The target was the DUF1801 domain-containing protein from a Verrucomicrobiota bacterium.

Target sequence: MNRDFESIFASLREILRRHSKNLTVTEDTPTRYTLNGGKHPTHKTPVDIAWIHIGKNYVSFHHMGVYGCERLRESLSPALKARMQGESCFNFKKPDEALFKELDQMTVHGFAAFRKAGHL

Starting design, a 78-residue minibinder: MSEKRRGLSKARLKIISQVEDSIDELLNIISELRIILFKLVFEGGNMKKAQKLVVKAKKEAQKAVRDLEKVEEDLEAN

The two are predicted to dock like this:
Amino acid sequence: MNRDFESIFASLREILRRHSKNLTVTEDTPTRYTLNGGKHPTHKTPVDIAWIHIGKNYVSFHHMGVYGCERLRESLSPALKARMQGESCFNFKKPDEALFKELDQMTVHGFAAFRKAGHL
Amino acid sequence: MSEKRRGLSKARLKIISQVEDSIDELLNIISELRIILFKLVFEGGNMKKAQKLVVKAKKEAQKAVRDLEKVEEDLEAN
């Protein structure tokens, strides 16, 4: 295991853990962390809304609040956008405290948008 | 440790790497399925977008099966 990946994972896990009010942790292993709790009026089972895993080539951070909010995606710095794959996944090979601080703010805004919409 | 164990170590390391690649492939497929599920629940069931993503995930799963078949062959050969 790449030692940078362990450090990245710990930082990203703390970002999600800090903002997990009223969410369920459904994976919490040395290599995976998953938050569940996305609600919909007609779907009985909550869905996964954010997760992190250590892969072979990078640590992946997923946040579906970012996927659901184009304005939030457009507001990200060029550096954070450069780490983005698709519309909701961010890949990291090295620790980057400035990007992690931005990612923390993005996480707050993404979950706030979900709560405003009634999905948390 | 004999030279014979070093030779077995090389074959074993190759197979370990192949299994690690398979794990990475499956984790990526799981993430894609989570995204598909989110889209179905929250975007009003946009079935055409979801269908395209399912087709992609299916193709990735088919490749993952082929890669595991190669691991099986390499295990049988060693």

Structures and binding outcomes alike were computed with a model, not measured at the bench.

The first mutant carried I35W + E43D, both on the binder's helix 1. Computed for I35W + E43D: weaker predicted binding to the target. In the parent, the starting design, Ile35 rested against the target's Trp51 and Met64, while Glu43 hydrogen-bonded to the target's Tyr67. The model settled on no reliable pose for the mutant, so its new contacts could not be read. Trp is much bulkier than Ile and may have fitted poorly there, but the two mutations were not separated. The parent stayed.

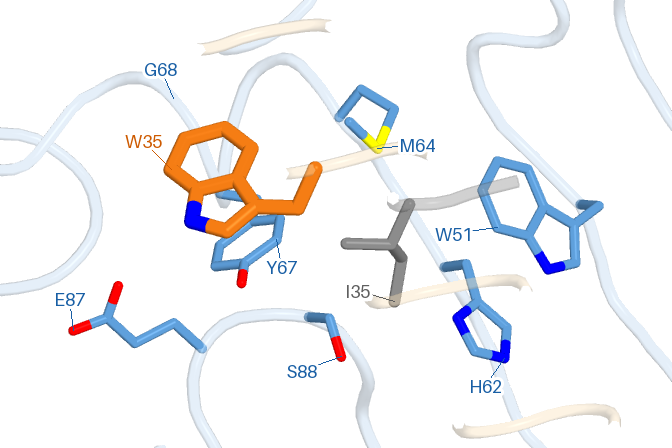
Close-up of I35W, with the old side chain gray, the new one orange and the target's residues, including Trp51, Met64 and Tyr67, blue. Each close-up shows one of several predicted models, with close polar atoms joined by dashes; the discussion ignores those that don't recur across predictions.

Next came I35Y + K39Q + F42Q, again all on helix 1. Basically, I35Y + K39Q + F42Q pushed predicted binding downward. The parent's Lys39 hydrogen-bonded to the target's Tyr67, and its Phe42 lay across a patch formed by the target's Gly38, Lys39, His40, Val47 and His119. Again no trustworthy pose emerged. Replacing a large aromatic ring with polar Gln probably gave up nonpolar contact at position 42, though any of the three mutations could have contributed. The parent was kept.

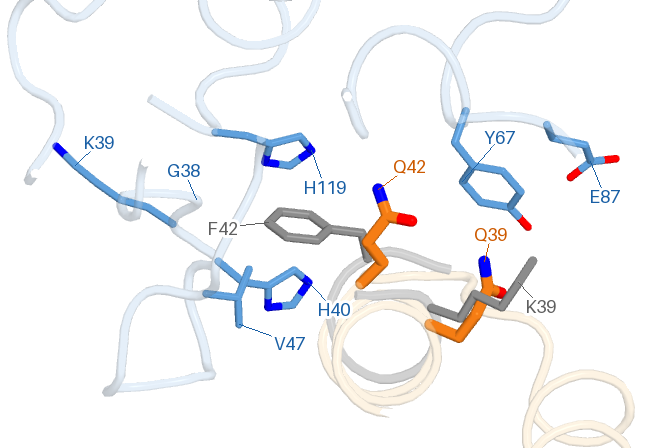
Close-up of F42Q and K39Q, laid onto the earlier design's pose, near the target's His40, Val47, Tyr67 and His119.

The next mutant was S17D + F38W + K39R. S17D + F38W + K39R vs. the running best (predicted binding): advantage to the running best. Ser17 had only grazed the target's Lys56, whereas Phe38 was tucked among the target's Met64, Tyr67 and Phe114. With no dependable pose for the mutant, the contacts did not explain the loss. The larger Trp may have been a poor fit among those three residues, since K39R at least preserved the positive charge. The parent carried on unchanged.

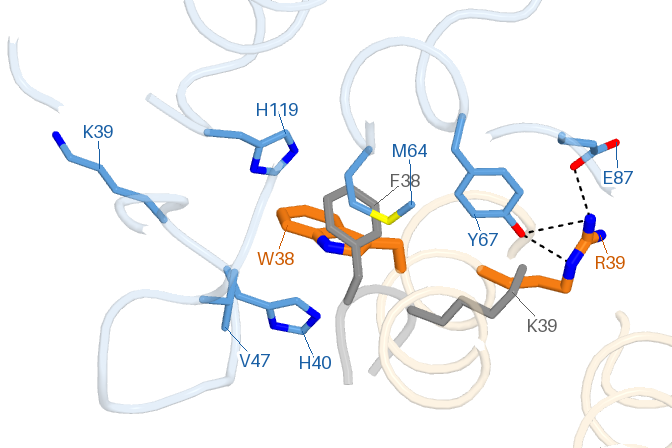
Close-up of F38W and K39R, with the target's Val47, Met64, Tyr67 and His119 among the residues drawn.

Then R34F + V41N was tried. Computed for R34F + V41N: essentially unaltered predicted binding to the target. Arg34 had formed salt bridges with the target's Glu27 and Asp48; Phe34 lost both but still lay against Asp48 and Trp51. Asn41 exchanged Val41's contacts with the target's His40, His43 and Val47 for a hydrogen bond to the backbone of Thr45. The pose also shifted, and the binder's Glu69, on helix 2, gained a salt bridge with the target's Arg32. That new charge pair may have offset those lost at position 34. With no gain, neither mutation was carried forward.

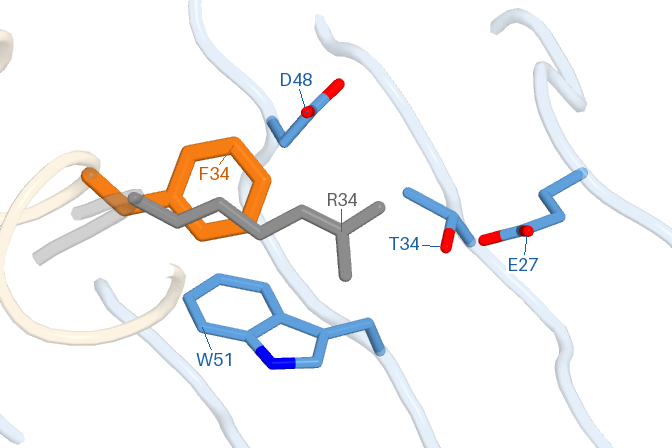
Close-up of R34F beside the target's Glu27, Thr34, Asp48 and Trp51.

S17D returned in a new combination, S17D + L37Q + F42M. Basically, S17D + L37Q + F42M pushed predicted binding upward. Asp17 formed a salt bridge with the target's Lys56, and Gln37 kept Leu37's contact with Val47. Met42 touched fewer residues than Phe42 had, keeping only the target's Val47 and His119. Met is nonpolar, as Phe is, which may be why this position accepted it. The contacts could not divide the credit among the three mutations. All three were carried forward in the new parent.

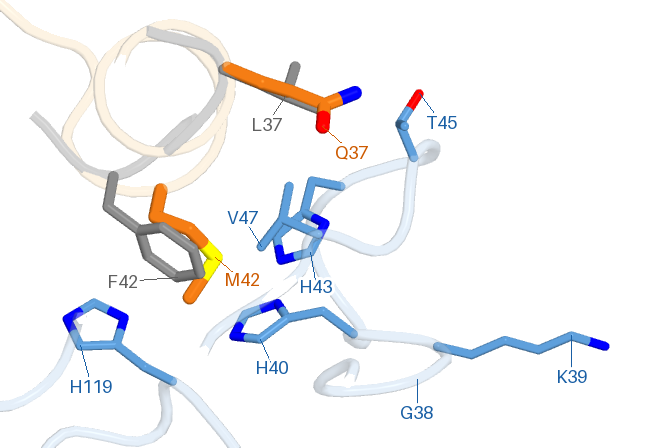
Close-up of F42M and L37Q near the target's His40, Thr45, Val47 and His119.

On that parent came R34K + I35M + L75I. R34K + I35M + L75I vs. the running best (predicted binding): advantage to the running best. Lys34 retained the positive charge that had faced the target's Glu27 and Asp48, and Met35 was still nonpolar. Leu75, on helix 2, had made no lasting contact with the target in the first place. The model gave no pose firm enough to interpret, so the cause stayed open. The parent was unchanged.

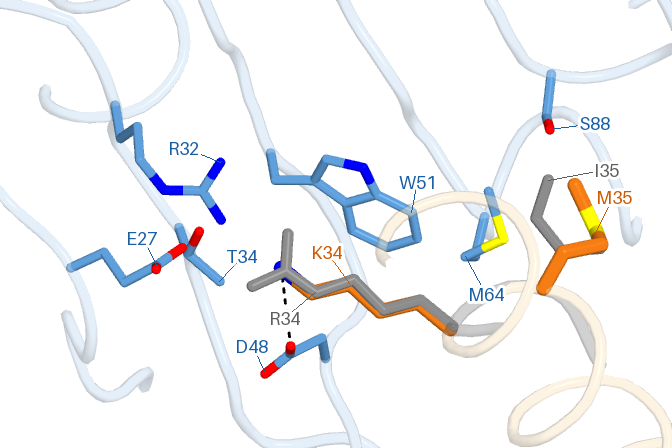
Close-up of R34K and I35M near the target's Glu27, Asp48, Trp51 and Met64.

The next mutant combined D17L + L27V + V41L. Computed for D17L + L27V + V41L: far weaker predicted binding to the target. Asp17 had been paired with the target's Lys56, Leu27 had lain against His53, and Val41 had met His43 and Val47. No usable pose was returned. Leu17 could not have kept the charge pair with Lys56, which may have hurt, but the shared result did not isolate that mutation. None of the three was kept.

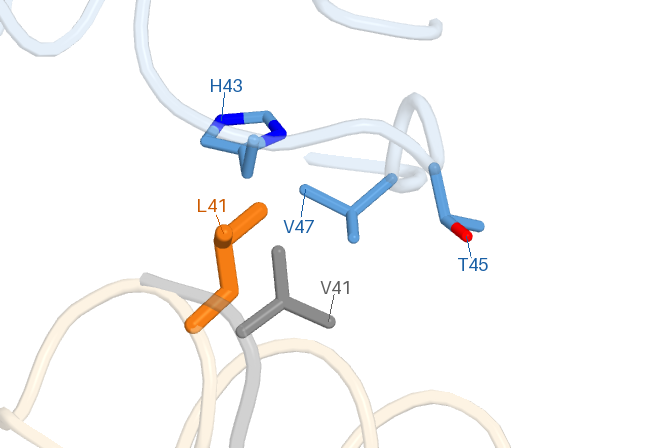
Close-up of V41L, laid onto the earlier design's pose, near the target's His43, Thr45 and Val47.

D21T + I35M followed. Basically, D21T + I35M pushed predicted binding downward. Asp21 had formed a salt bridge with the target's Lys56, and Ile35 had covered Trp51 and Met64. The mutant's pose was again too uncertain to read. Thr is uncharged, so losing the attraction to Lys56 was a plausible cause, with I35M as a possible partner in the loss. The parent remained in place.

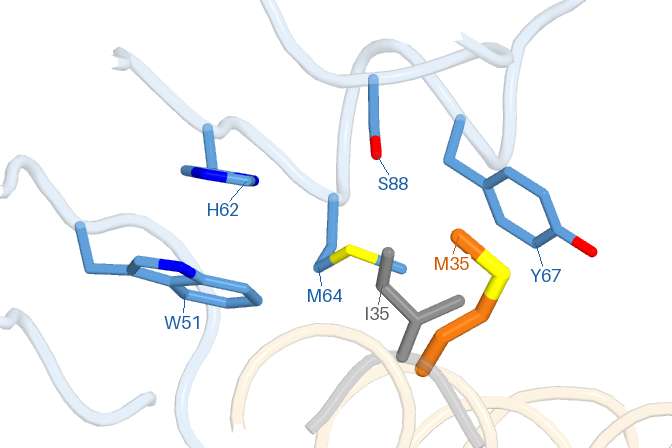
Close-up of I35M near the target's Trp51, His62, Met64 and Tyr67.

Position 17 went back to its original residue in D17S + L27M. D17S + L27M vs. the running best (predicted binding): a large advantage to the variant. Ser17 replaced the salt bridge to the target's Lys56 with a hydrogen bond, while Met27 touched Arg32 as well as His53. The pose shifted: Arg34 gained a hydrogen bond to the target's Thr34, Lys58 a salt bridge with Asp48, and Glu69 one with Arg32. Contacts from Ser31 and Ile35 to Trp51, and from Met42 to Val47, fell away. The added polar and charged links may have outweighed those losses. Both mutations entered the new parent.

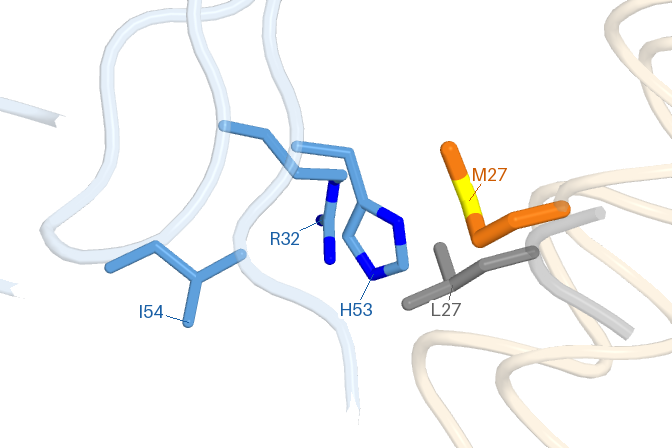
Close-up of L27M near the target's Arg32, His53 and Ile54.

R34K + I35M was then tested without the earlier L75I. Computed for R34K + I35M: essentially unaltered predicted binding to the target. Lys34 kept the salt bridge with the target's Glu27 and the hydrogen bond to Thr34, but lost the salt bridge with Asp48. Met35 touched Trp51 and Met64, where Ile35 had touched Met64 and Tyr67. Because Lys and Arg share a positive charge, much of the attraction at position 34 probably survived. The parent stayed, with Arg34 and Ile35.

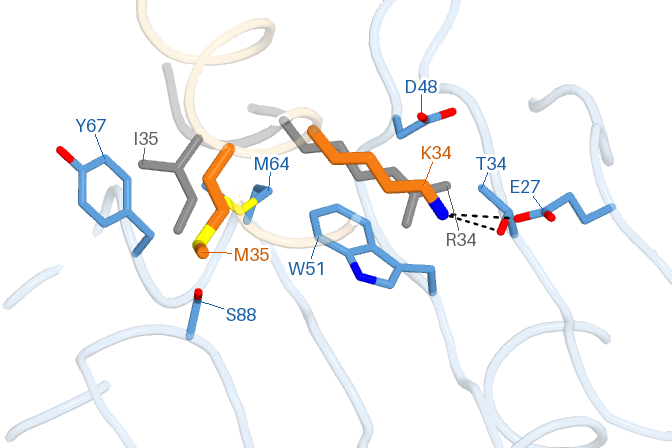
Close-up of R34K and I35M near the target's Glu27, Thr34, Trp51 and Met64.

The following mutant was M27L + K39F + E69D. Basically, M27L + K39F + E69D pushed predicted binding sharply downward. Leu27 kept the target's His53 but lost Arg32. Phe39 still lay against Tyr67 without Lys39's hydrogen bond, and Asp69 lost its hold on Arg32. The pose moved, and Lys58's salt bridge with Asp48 and Ser17's hydrogen bond to Lys56 disappeared too. Asp is shorter than Glu, which may explain the missing Arg32 pair. The parent was retained.

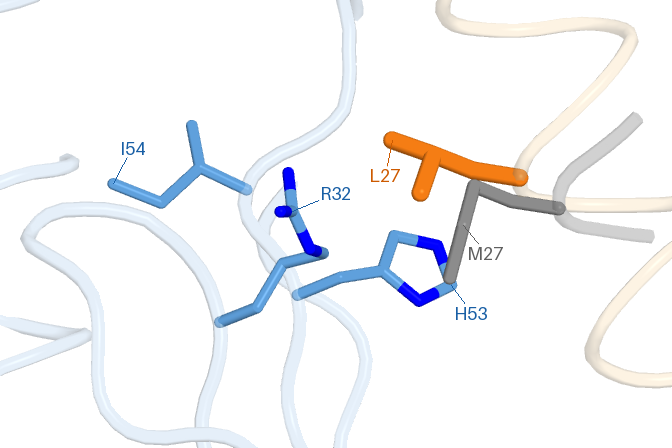
Close-up of M27L near the target's Arg32, His53 and Ile54.

E69D appeared again in I35V + E69D. I35V + E69D vs. the running best (predicted binding): a large advantage to the running best. Ile35 had been in contact with the target's Met64 and Tyr67, and Glu69 had been paired with Arg32. No reliable pose was available to show what replaced them. Val is smaller than Ile and may have filled the space less well, but E69D could equally have been to blame. Neither mutation was kept.

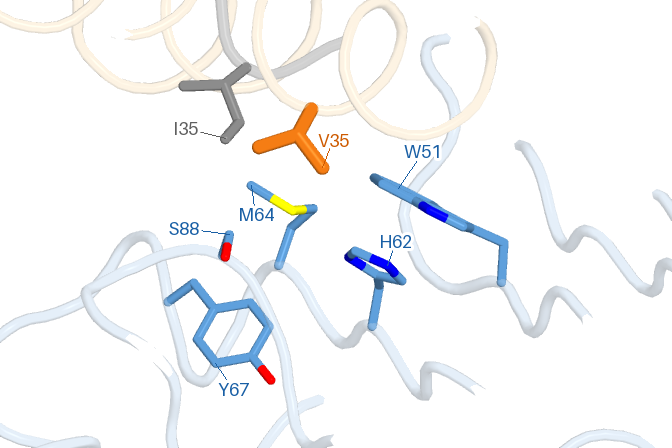
Close-up of I35V near the target's Trp51, Met64, Tyr67 and Ser88.

Then came M27L + R34K + V41F. Computed for M27L + R34K + V41F: tighter predicted binding to the target. Leu27 gave up Arg32 and kept His53, while Lys34 again held the target's Glu27 and Thr34 but not the salt bridge with Asp48. Phe41 left His40 and His43 for Thr45, Pro46 and Val47. Ser31 and Ile35 regained contact with Trp51, and Phe38 reached Val47. The larger nonpolar surface of Phe41 may have helped, though the gain belonged to the combination. All three mutations were carried forward.

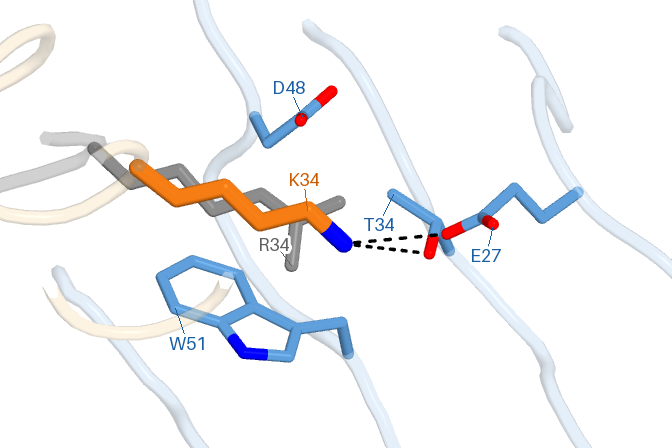
Close-up of R34K near the target's Glu27, Thr34, Asp48 and Trp51.

On the new parent, F41A + K58R + E69H was tried. Basically, F41A + K58R + E69H pushed predicted binding sharply downward. Ala41 only brushed the target's Val47, and His69 lost Arg32 altogether. Arg58 kept the salt bridge with Asp48, and Lys34 gained one there. Ala's small side chain probably left much of Phe41's nonpolar contact unfilled, although E69H changed at the same time. The parent stayed.

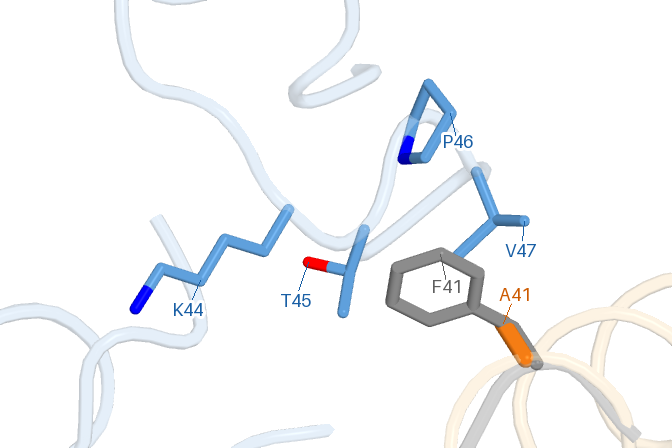
Close-up of F41A near the target's Lys44, Thr45, Pro46 and Val47.

M1I + S31M was next. M1I + S31M vs. the running best (predicted binding): advantage to the running best. The binder's Met1 had touched the target's own Met1, a contact Ile1 did not keep. Ser31 had hydrogen-bonded to the target's Trp51; Met31 lay against His62 instead. Lys34 exchanged its links to Glu27 and Thr34 for a salt bridge with Asp48, and Lys39 gained a hydrogen bond to Tyr67. Losing the polar link to Trp51 may have mattered most. Neither mutation was adopted.

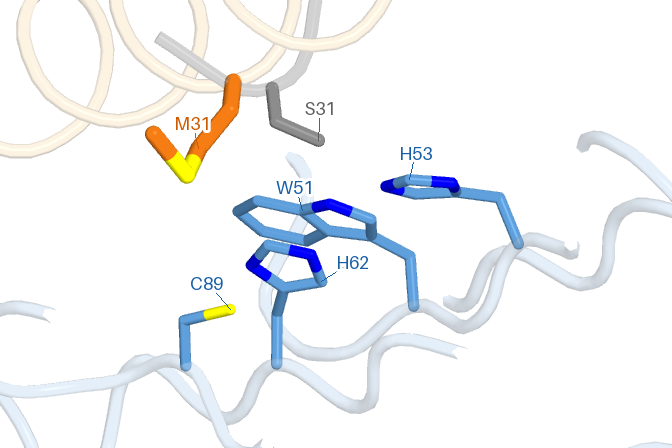
Close-up of S31M near the target's Trp51, His53, His62 and Cys89.

The last mutant was D24W + F41Y + E69H. Computed for D24W + F41Y + E69H: weaker predicted binding to the target. Trp24 lay against the target's Gly55 and Lys56 but lost Asp24's hydrogen bond to the Lys56 backbone. Tyr41 kept Thr45, Pro46 and Val47 and added a hydrogen bond to the backbone of Lys44, while His69 made only slight contact with Arg32. Losing negative charge at positions 24 and 69, near Lys56 and Arg32, may have outweighed what Tyr41 gained. The parent was left as it stood.

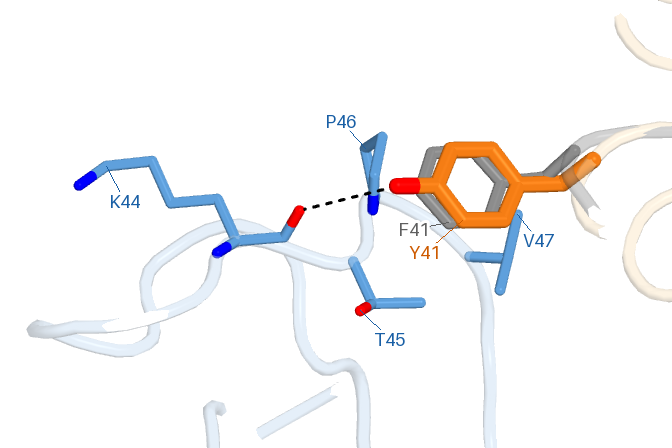
Close-up of F41Y near the target's Lys44, Thr45, Pro46 and Val47.

The best design overall was therefore the M27L + R34K + V41F mutant, predicted to bind far better than the starting design. It differed from that start by R34K, L37Q, V41F and F42M.

Final design: MSEKRRGLSKARLKIISQVEDSIDELLNIISELKIIQFKLFMEGGNMKKAQKLVVKAKKEAQKAVRDLEKVEEDLEAN

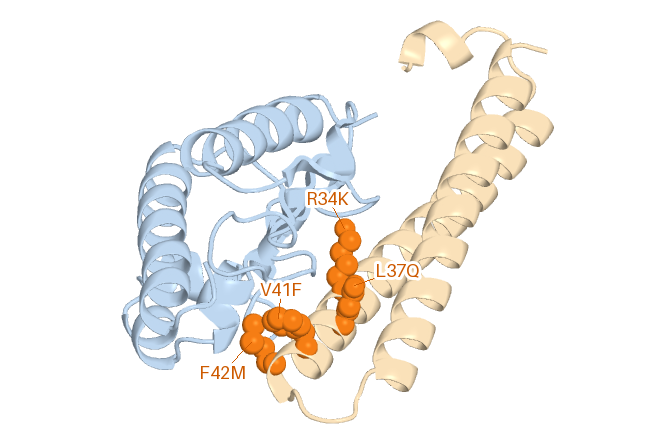
The whole final complex, with the target pale blue, the binder pale orange and the side chains that differ from the start shown as orange spheres.

Taken together, the predictions favored a helix 1 that met the target with a nonpolar stripe flanked by charge. Ile35 and Phe38 served the stripe around the target's Trp51, Met64 and Tyr67. Every replacement tried at 35 lost or, for Met beside Lys34, merely tied, always in company with other mutations. Phe suited position 41, against Thr45, Pro46 and Val47; mutants with Ala or Leu there fared far worse. Position 42 accepted Met but not, in its one combined test, Gln. Leu and Met both served at 27, while Val came with a large loss.

Around the stripe, the target's Lys56 favored acidic Asp21 and Asp24, with a small polar Ser at 17. Its Glu27 and Asp48 favored a positive charge at 34, where Lys worked, although Phe once tied. Lys39 beside Tyr67 and Ser31 beside Trp51 were best left alone. On helix 2, Lys58 faced Asp48, and Glu69 faced Arg32; every mutant that shortened Glu69 to Asp or replaced it with His lost, though never as a single change. The predictions advised against oversized aromatics at 35 and 38, and against giving up the acidic residues near Lys56 and Arg32.